The target was an AMMECR1 domain-containing protein from Myxococcia.

Target sequence: MSAPAAAAPLGPVERAALLGVARAAVRARLGLGGAPALPAEGPLAAPGGAFVTLRVRGELRGCLGSFAPRGSLAATVAALAAGAATEDPRFPPLRPEELDDLDLHVSIVAPRRPMRDPSELALGRDGVVVELGWHRGALLPQVAVEEGWDAKTFLERTCLKAGLPPGAWRDPQAKVELFAAEEVGPERLDPARPGM

Starting minibinder sequence: GVEEAKRLFKKIVKAFKEGDLEGLKKALKEMIEVVKAMDDQSFTEEATKEVIKVLKKVEKKAEEEGYTEIAELAKKLRKLFEQNLKNGAPLE

Computed backbone of the complex, before any changes:
């Protein structure tokens, strides 16, 4: 039995549109524009969970997310982006002057599901959540790919992220879950490259 | 880390039950600083819900008694944990 299929990856147009929705939502929250236009059709109109991360000059500035979709992916991202800007209690509300240095990142996530066996973990598709007692840790699927980890190493590193011993995922009291994820980040225009 | 937050939570519960206002204020401030220094997805959903439940009680009682600073500290800490409950995975 394969894991539930993730939605097909977004194409470049949909990625740009999703980031545009997030940016417009932040601007609207700060009083600098109207509500974002939400697509009525296509993959951005389908239900989806997401996490929105704001960084200013490379530093974390806000993050808000949900695995449980509560409307279209675009609507969810708009709400999370606005919330990340002004409702993350770790930070004061985002100021308009910070917008020029703001990077928006969106992780599109599927609902978490129990890992019955490590063979279910599809490297590059699945992130891992490990919970034991008060400890929780999670890693996104691209981390394993970037580091060149196999599934066992990925599970061990997720335990370490949680502050647990690397073998904790085997503990009968541990809750190990998988979730498909797709990272959507801002496009960078690189003047040094002939990207003409 | 997680273990220090857990220890401070026990101090909050004890101070609240005993009516120790200075101890409660100190433990709330310390826990806010510990949690702010941590990844917002470090606590299990179960632990997060228990902390939120207790902090709602502290906030309500402090408001009723006019202990404004304690009420605000409890609210701030509760919001930190409510953010953690909303976030299911770290963004790395």
């Amino acid at each position: 039995m394969s894991a539930p299929a993730a939605a097909a990856p977004l194409g470049p147009v949909e990625r740009a549109a999703l980031l545009g929705v997030a940016r417009a939502a932040v601007r609207a929250r700060l009083g600098l524009g109207g509500a974002p236009a939400l697509p009525a059709e296509g993959p951005l109109a389908a239900p989806g969970g997401a996490f929105v991360t704001l960084r200013v000059r490379g530093e974390l500035r806000g993050c808000l997310g949900s695995f449980a979709p509560r409307g279209s992916l675009a609507a969810t991202v708009a709400a999370l982006a606005a919330g990340a800007a002004t409702e993350d209690p770790r930070f004061p509300p985002l100021r308009p002057e910070e917008l020029d240095d703001l990077d928006l990142h969106v992780s599109i996530v599927a609902p978490r599901r129990p890992m019955r066996d490590p063979s279910e973990l599809a490297l590059g598709r699945d992130g891992v959540v490990v919970e034991l007692g008060w400890h929780r840790g999670a890693l996104l699927p691209q981390v394993a790919v970037e580091e060149g980890w196999d599934a066992k190493t990925f599970l061990e590193r997720t335990c370490l992220k949680a502050g647990l011993p690397p073998g904790a995922w085997r503990d009968p009291q541990a809750k190990v879950e998988l979730f498909a994820a797709e990272e959507v980040g801002p496009e960078r225009l690189d003047p040094a490259r002939p990207g003409m | 880390g997680v273990e220090e937050a857990k220890r401070l939570f026990k101090k909050i519960v004890k101070a609240f039950k005993e009516g120790d206002l200075e101890g409660l204020k100190k433990a709330l401030k310390e826990m806010i600083e510990v949690v702010k220094a941590m990844d917002d997805q470090s606590f299990t959903e179960e632990a997060t819900k228990e902390v939120i439940k207790v902090l709602k009680k502290v906030e309500k009682k402090a408001e009723e008694e006019g202990y404004t600073e304690i009420a605000e500290l409890a609210k701030k800490l509760r919001k930190l944990f409510e953010q953690n409950l909303k976030n299911g995975a770290p963004l790395e």

All structures and binding outcomes here were computed, and none was measured in an experiment.

The first candidate carried K6E and P90A. Predicted outcome: no change in affinity, so the starting sequence remained the working design. Binder position 6 rested against target Trp134 as either lysine or glutamate, which suggested that its charge mattered little. Binder Pro90 had touched target Ala138, whereas alanine only grazed target Arg90 and Lys161.

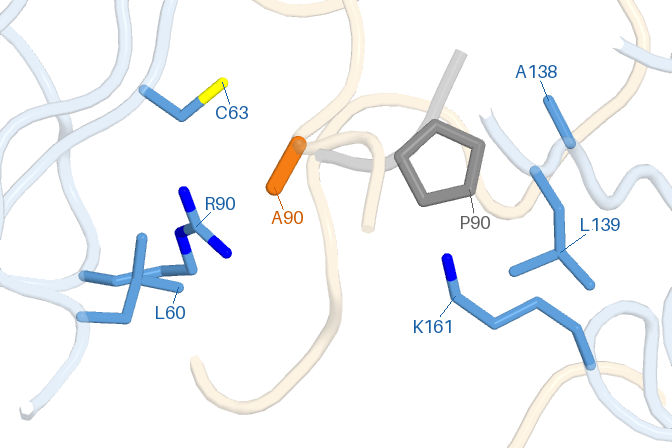
P90A is shown with the old side chain in gray, the new one in orange, and target residues, including Arg90, Ala138 and Lys161, in blue. Only one of the repeated predictions is pictured each time, with dashes for its possible hydrogen bonds; the text counts only contacts that most of the models share.

It seemed that T44K with K86R left predicted affinity far lower. Binder Thr44 had nestled against target Glu131 and Trp134, hydrogen bonding to the backbones of target Gly133 and Trp134, while binder Lys86 had hardly reached the target. The candidate could not be placed reliably. Lysine may have been too long for the threonine's niche, although neither change was tested alone.

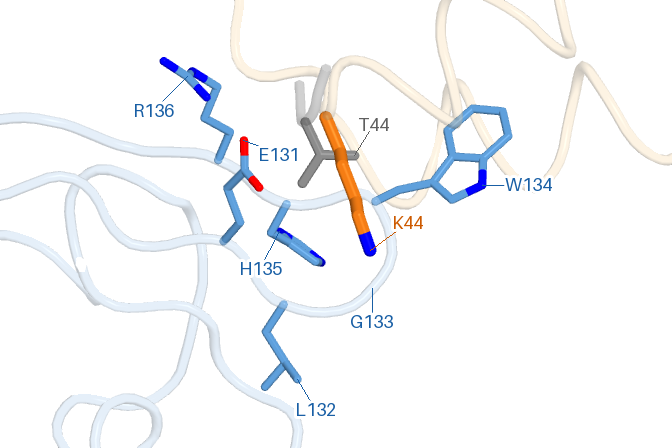
T44K is shown beside target residues Glu131 through Arg136.

In a word, the prediction for K79I was neutral. Neither lysine nor isoleucine at this position in the binder's fourth helix kept a lasting contact with the target, and the change was dropped.

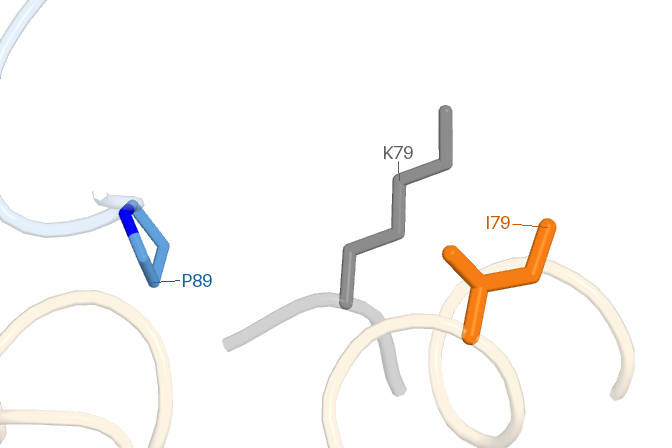
K79I is shown with target Pro89.

In the L91P candidate, modelled binding was about as strong as in the working design. Leu91, in the binder's tail, had lain against target Phe51 and Cys63, and proline held neither contact. They appeared dispensable at this stage, but leucine stayed.

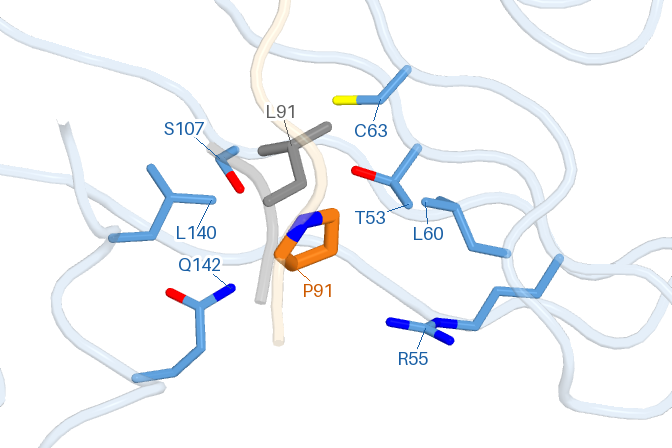
L91P is shown with target residues including Leu60, Cys63 and Leu140.

Next came Q83F with E92H. Predicted outcome: a gain of affinity, and both changes entered the working design. In the binder's fourth helix, Gln83 had touched only target Pro89, while phenylalanine also reached target Leu64, Glu87 and Asp88. At the binder's tip, Glu92 had merely skimmed the surface, whereas histidine leaned on target Leu60 and hydrogen bonded through its backbone to target Lys161. Both rings plausibly covered more nonpolar surface, but their contributions could not be separated.

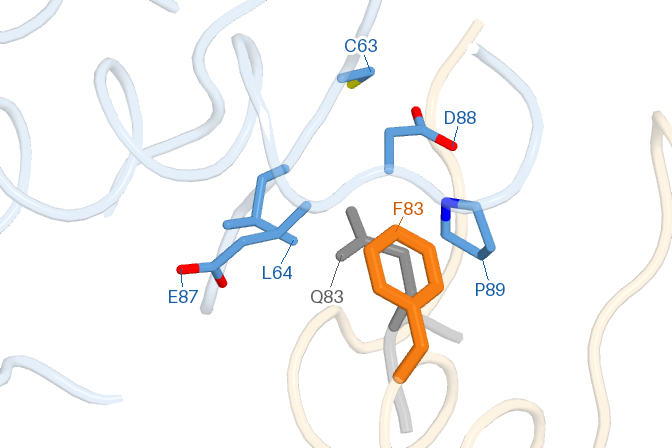
Q83F is shown with target Leu64, Glu87, Asp88 and Pro89.

T44S with L91P appeared to leave predicted affinity where it was, and neither was kept. Serine reproduced the contacts of binder Thr44 with target Glu131, Gly133 and Trp134, suggesting that a small hydroxyl side chain sufficed. Proline at binder position 91 retained the leucine's contacts with target Phe51 and Leu140 but gave up target Ala138 and Phe179.

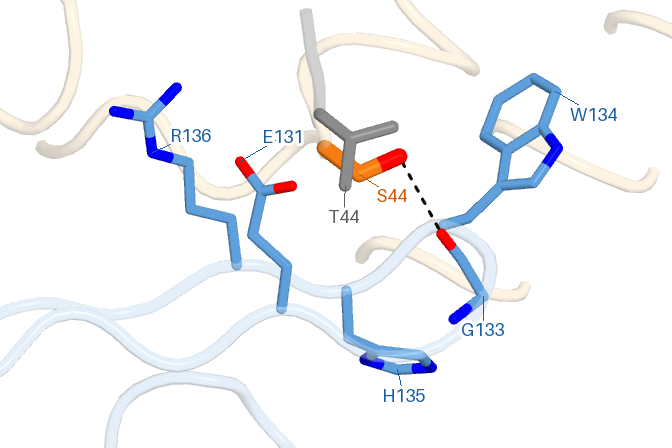
T44S is shown with target Glu131, Gly133 and Trp134.

For D40S with Q41L, the one-word prediction was neutral, and the working design stood. In this binder loop, position 40 traded a faint contact with target Lys161 for one with target Arg136. Position 41 left target Ala162 and Gly163 for target Phe51, adding a hydrogen bond from its backbone to Arg136. Gains and losses may have balanced.

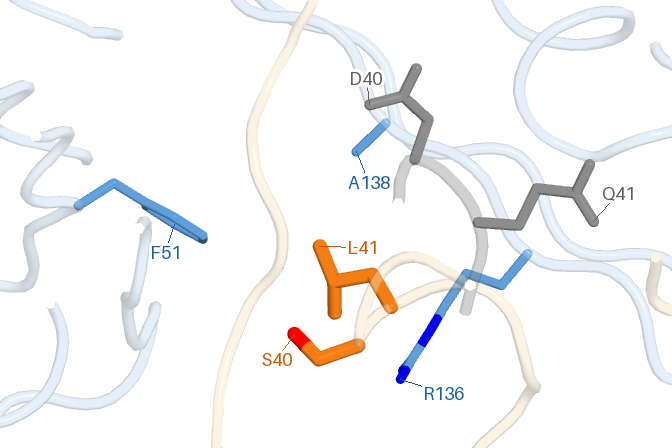
Q41L and D40S are shown with target Phe51, Arg136 and Ala138, with the old binder laid onto the new pose.

In the candidate with V2S and Q41M, computed binding was far weaker than in the working design. Val2, in the binder's first helix, had pressed against target Trp134 and His135, while serine offered only a hydrogen bond to His135. Binder position 41 moved from target Ala162 and Gly163 to target Arg136 and Gly137. Either the lost nonpolar cover on the tryptophan or the shifted loop could have been responsible.

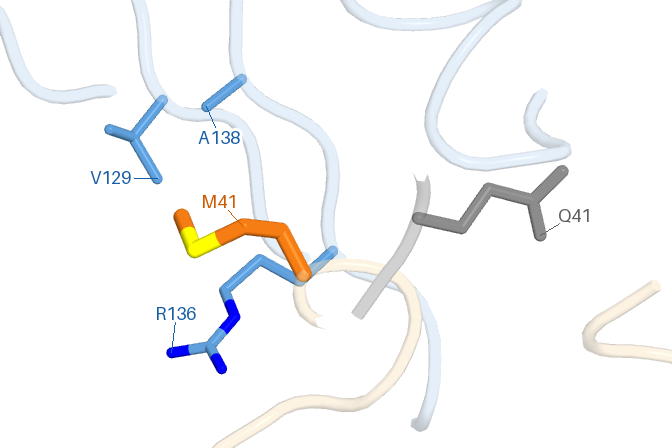
Q41M is shown with target Val129, Arg136 and Ala138, with the old binder laid onto the new pose.

Another candidate combined T44L and N87E. Predicted outcome: a large loss of affinity. No dependable arrangement of the complex emerged. Binder Thr44 had gripped the target loop around Trp134, and binder Asn87 had touched target Leu64 and hydrogen bonded to the backbone of target Gly65. Leucine, like lysine earlier, was bulkier than threonine and lacked its hydroxyl, but the new glutamate might also have been to blame.

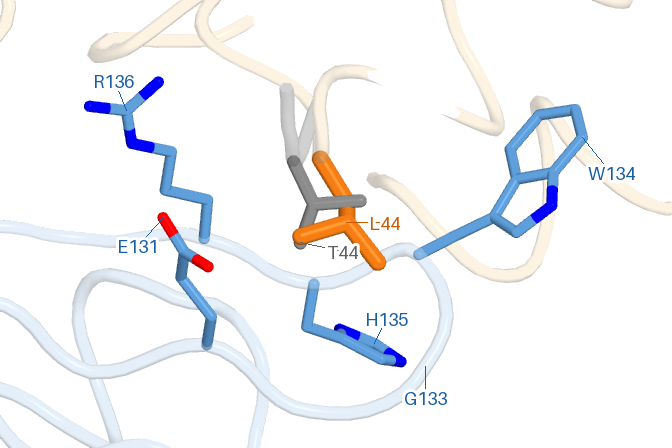
T44L is shown with target Glu131, Gly133 and Trp134.

F43G seemed to leave expected affinity much lower. Binder Phe43 had packed against target Trp134, whereas glycine scarcely reached it, and the neighboring binder residues Gln41 and Ser42 lost contacts too. Removing the side chain probably both uncovered the tryptophan and loosened the binder loop.

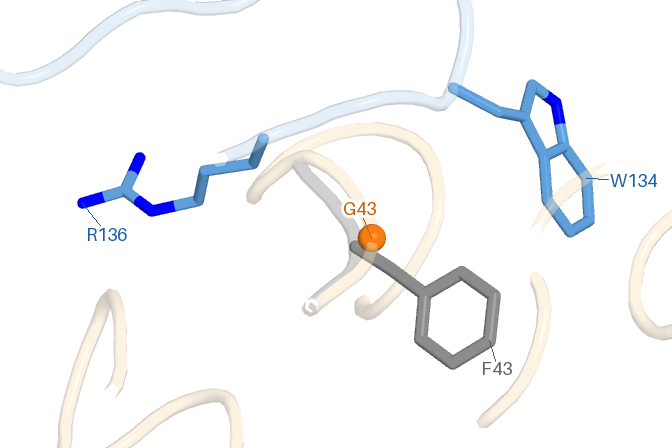
F43G is shown with target Trp134 and Arg136.

Summed up in a word, the prediction for K6R with F83P was worse. Arginine preserved the contact of binder Lys6 with target Trp134, but proline lost the whole patch that binder Phe83 had covered, including target Leu64 and Pro89. That loss, with proline's tendency to disrupt helices, made F83P the likelier cause.

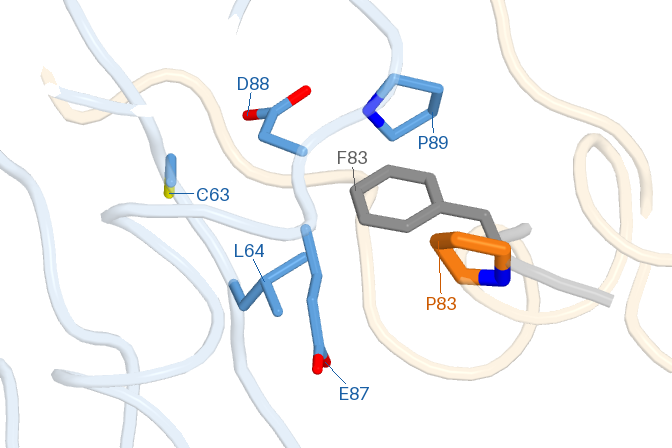
F83P is shown with target Leu64, Glu87, Asp88 and Pro89.

With N87H, predicted binding was about as strong as in the working design, which kept its asparagine. Histidine made the same contact with target Leu64 and likewise hydrogen bonded to the backbone of target Gly65, so either polar side chain apparently served.

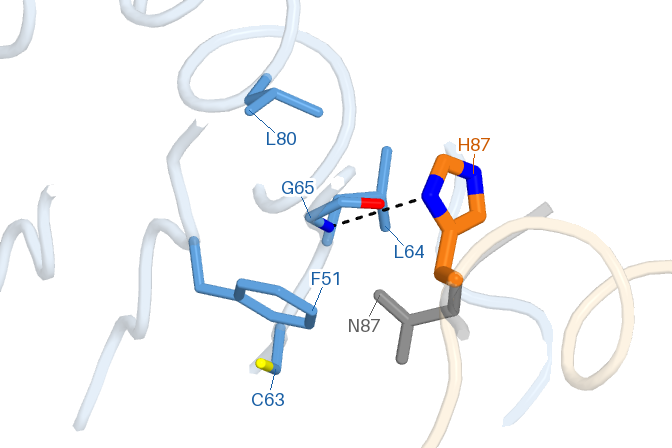
N87H is shown with target residues including Leu64 and Gly65.

F43V was then paired with L91I. Predicted outcome: no change in affinity, and neither was carried forward. Valine at binder position 43 still met target Trp134, implying that a nonpolar side chain could do the job without a ring. Isoleucine at binder position 91 kept target Phe51, Ala138 and Leu140, losing only target Phe179.

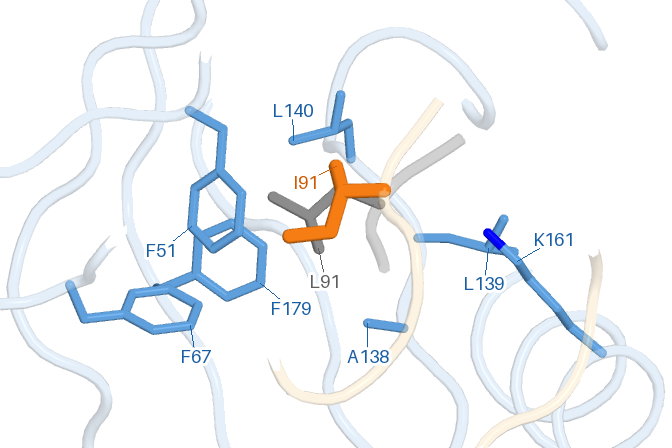
L91I is shown with target residues including Phe51, Ala138, Leu140 and Phe179.

It appeared that V51Y with F83Y left modelled affinity far lower. Val51, in the binder's third helix, had sat against target Trp134, and binder Phe83 against the patch around target Pro89. The candidate's position on the target was too uncertain to read new contacts. Crowding at the tryptophan and a poorly accommodated hydroxyl at binder position 83 were both possible explanations.

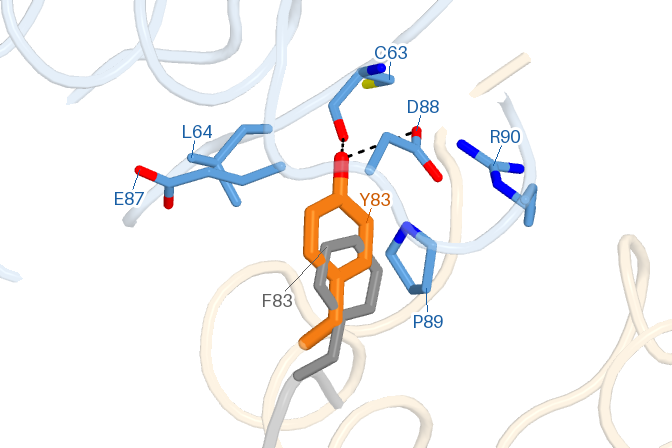
F83Y is shown with target residues including Leu64, Asp88 and Pro89.

The prediction for D39R, in a word, was better, and the change joined the working design. Binder Asp39 had only brushed target Arg90, while arginine extended from the loop to lie against target Leu60 and Phe91. Binder Asp40 also settled against target Lys161, and binder Glu3 against target His135. The added packing presumably outweighed the cost of bringing a positive charge near target Arg90.

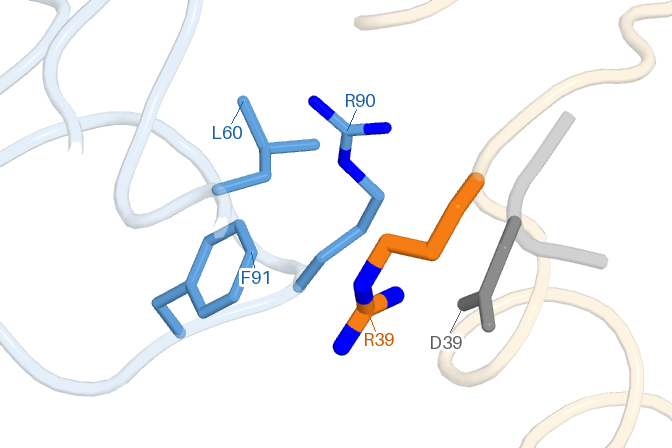
D39R is shown with target Leu60, Arg90 and Phe91.

In the L91Y candidate, computed binding was weaker than in the working design. Tyrosine kept the leucine's contacts with target Phe51, Leu140 and Phe179, added target Phe67 and Ala138, and formed hydrogen bonds with target Arg136 and Leu140. These local gains did not explain the result. The cost may have arisen elsewhere, since binder Asp40 and Gln41 lost their respective contacts with target Lys161 and Gly163.

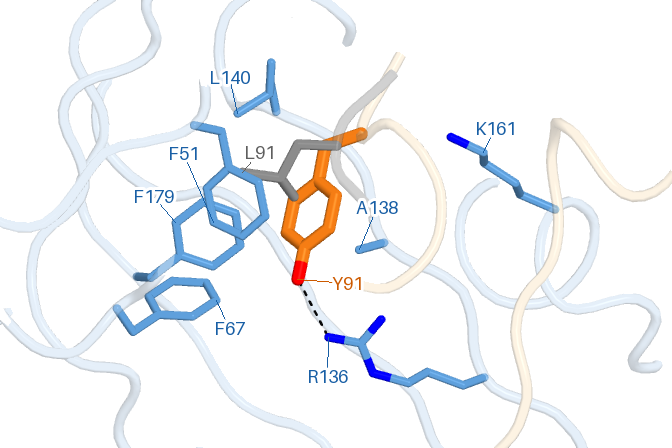
L91Y is shown with target residues including Phe51, Phe67, Arg136 and Leu140.

The next candidate carried D40M. Predicted outcome: a loss of affinity. Binder Asp40 had rested against target Lys161, but methionine found no stable partner. Binder Gln41 also came away from target Ala162 and Gly163, and binder Ser42 lost a hydrogen bond to the backbone of target Arg136. Aspartate may have helped to seat this loop, although serine had been tolerated alongside Q41L before D39R was adopted.

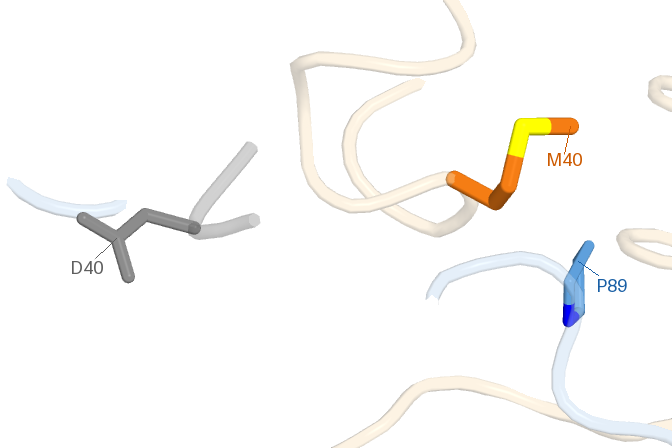
D40M is shown with target Pro89, with the old binder laid onto the new pose.

The best design overall therefore carried D39R, Q83F and E92H. It was predicted to bind far better than the starting design, and its interface was modelled with confidence.

Final sequence: GVEEAKRLFKKIVKAFKEGDLEGLKKALKEMIEVVKAMRDQSFTEEATKEVIKVLKKVEKKAEEEGYTEIAELAKKLRKLFEFNLKNGAPLH

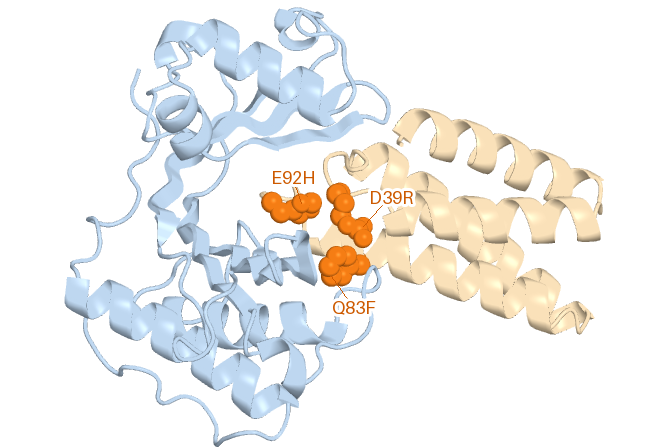
The whole final complex is shown with the target in pale blue, the binder in pale orange, and the side chains that differ from the start as orange spheres.

Taken together, the predictions favored a binder that surrounded target Trp134 with nonpolar surface, supplied here by binder Val2, Lys6, Phe9, Phe43, Ala47 and Val51. Binder position 43 needed a hydrophobic side chain, with phenylalanine or valine serving, and position 44 suited a small hydroxyl residue able to hydrogen bond to the target backbone. The predictions also favored binder Arg39 against target Leu60 and Phe91, and, as a pair, binder Phe83 on target Leu64 and Pro89 with binder His92 beside target Leu60 and Lys161. Binder position 87 accepted asparagine or histidine, and position 91 accepted leucine, isoleucine or proline.

The clearest things to avoid in the binder, each isolated by a single change, were glycine at 43, methionine at 40 and tyrosine at 91. On the less certain evidence of paired changes, the predictions also disfavored lysine or leucine at 44, proline or tyrosine at 83, serine at 2 and tyrosine at 51.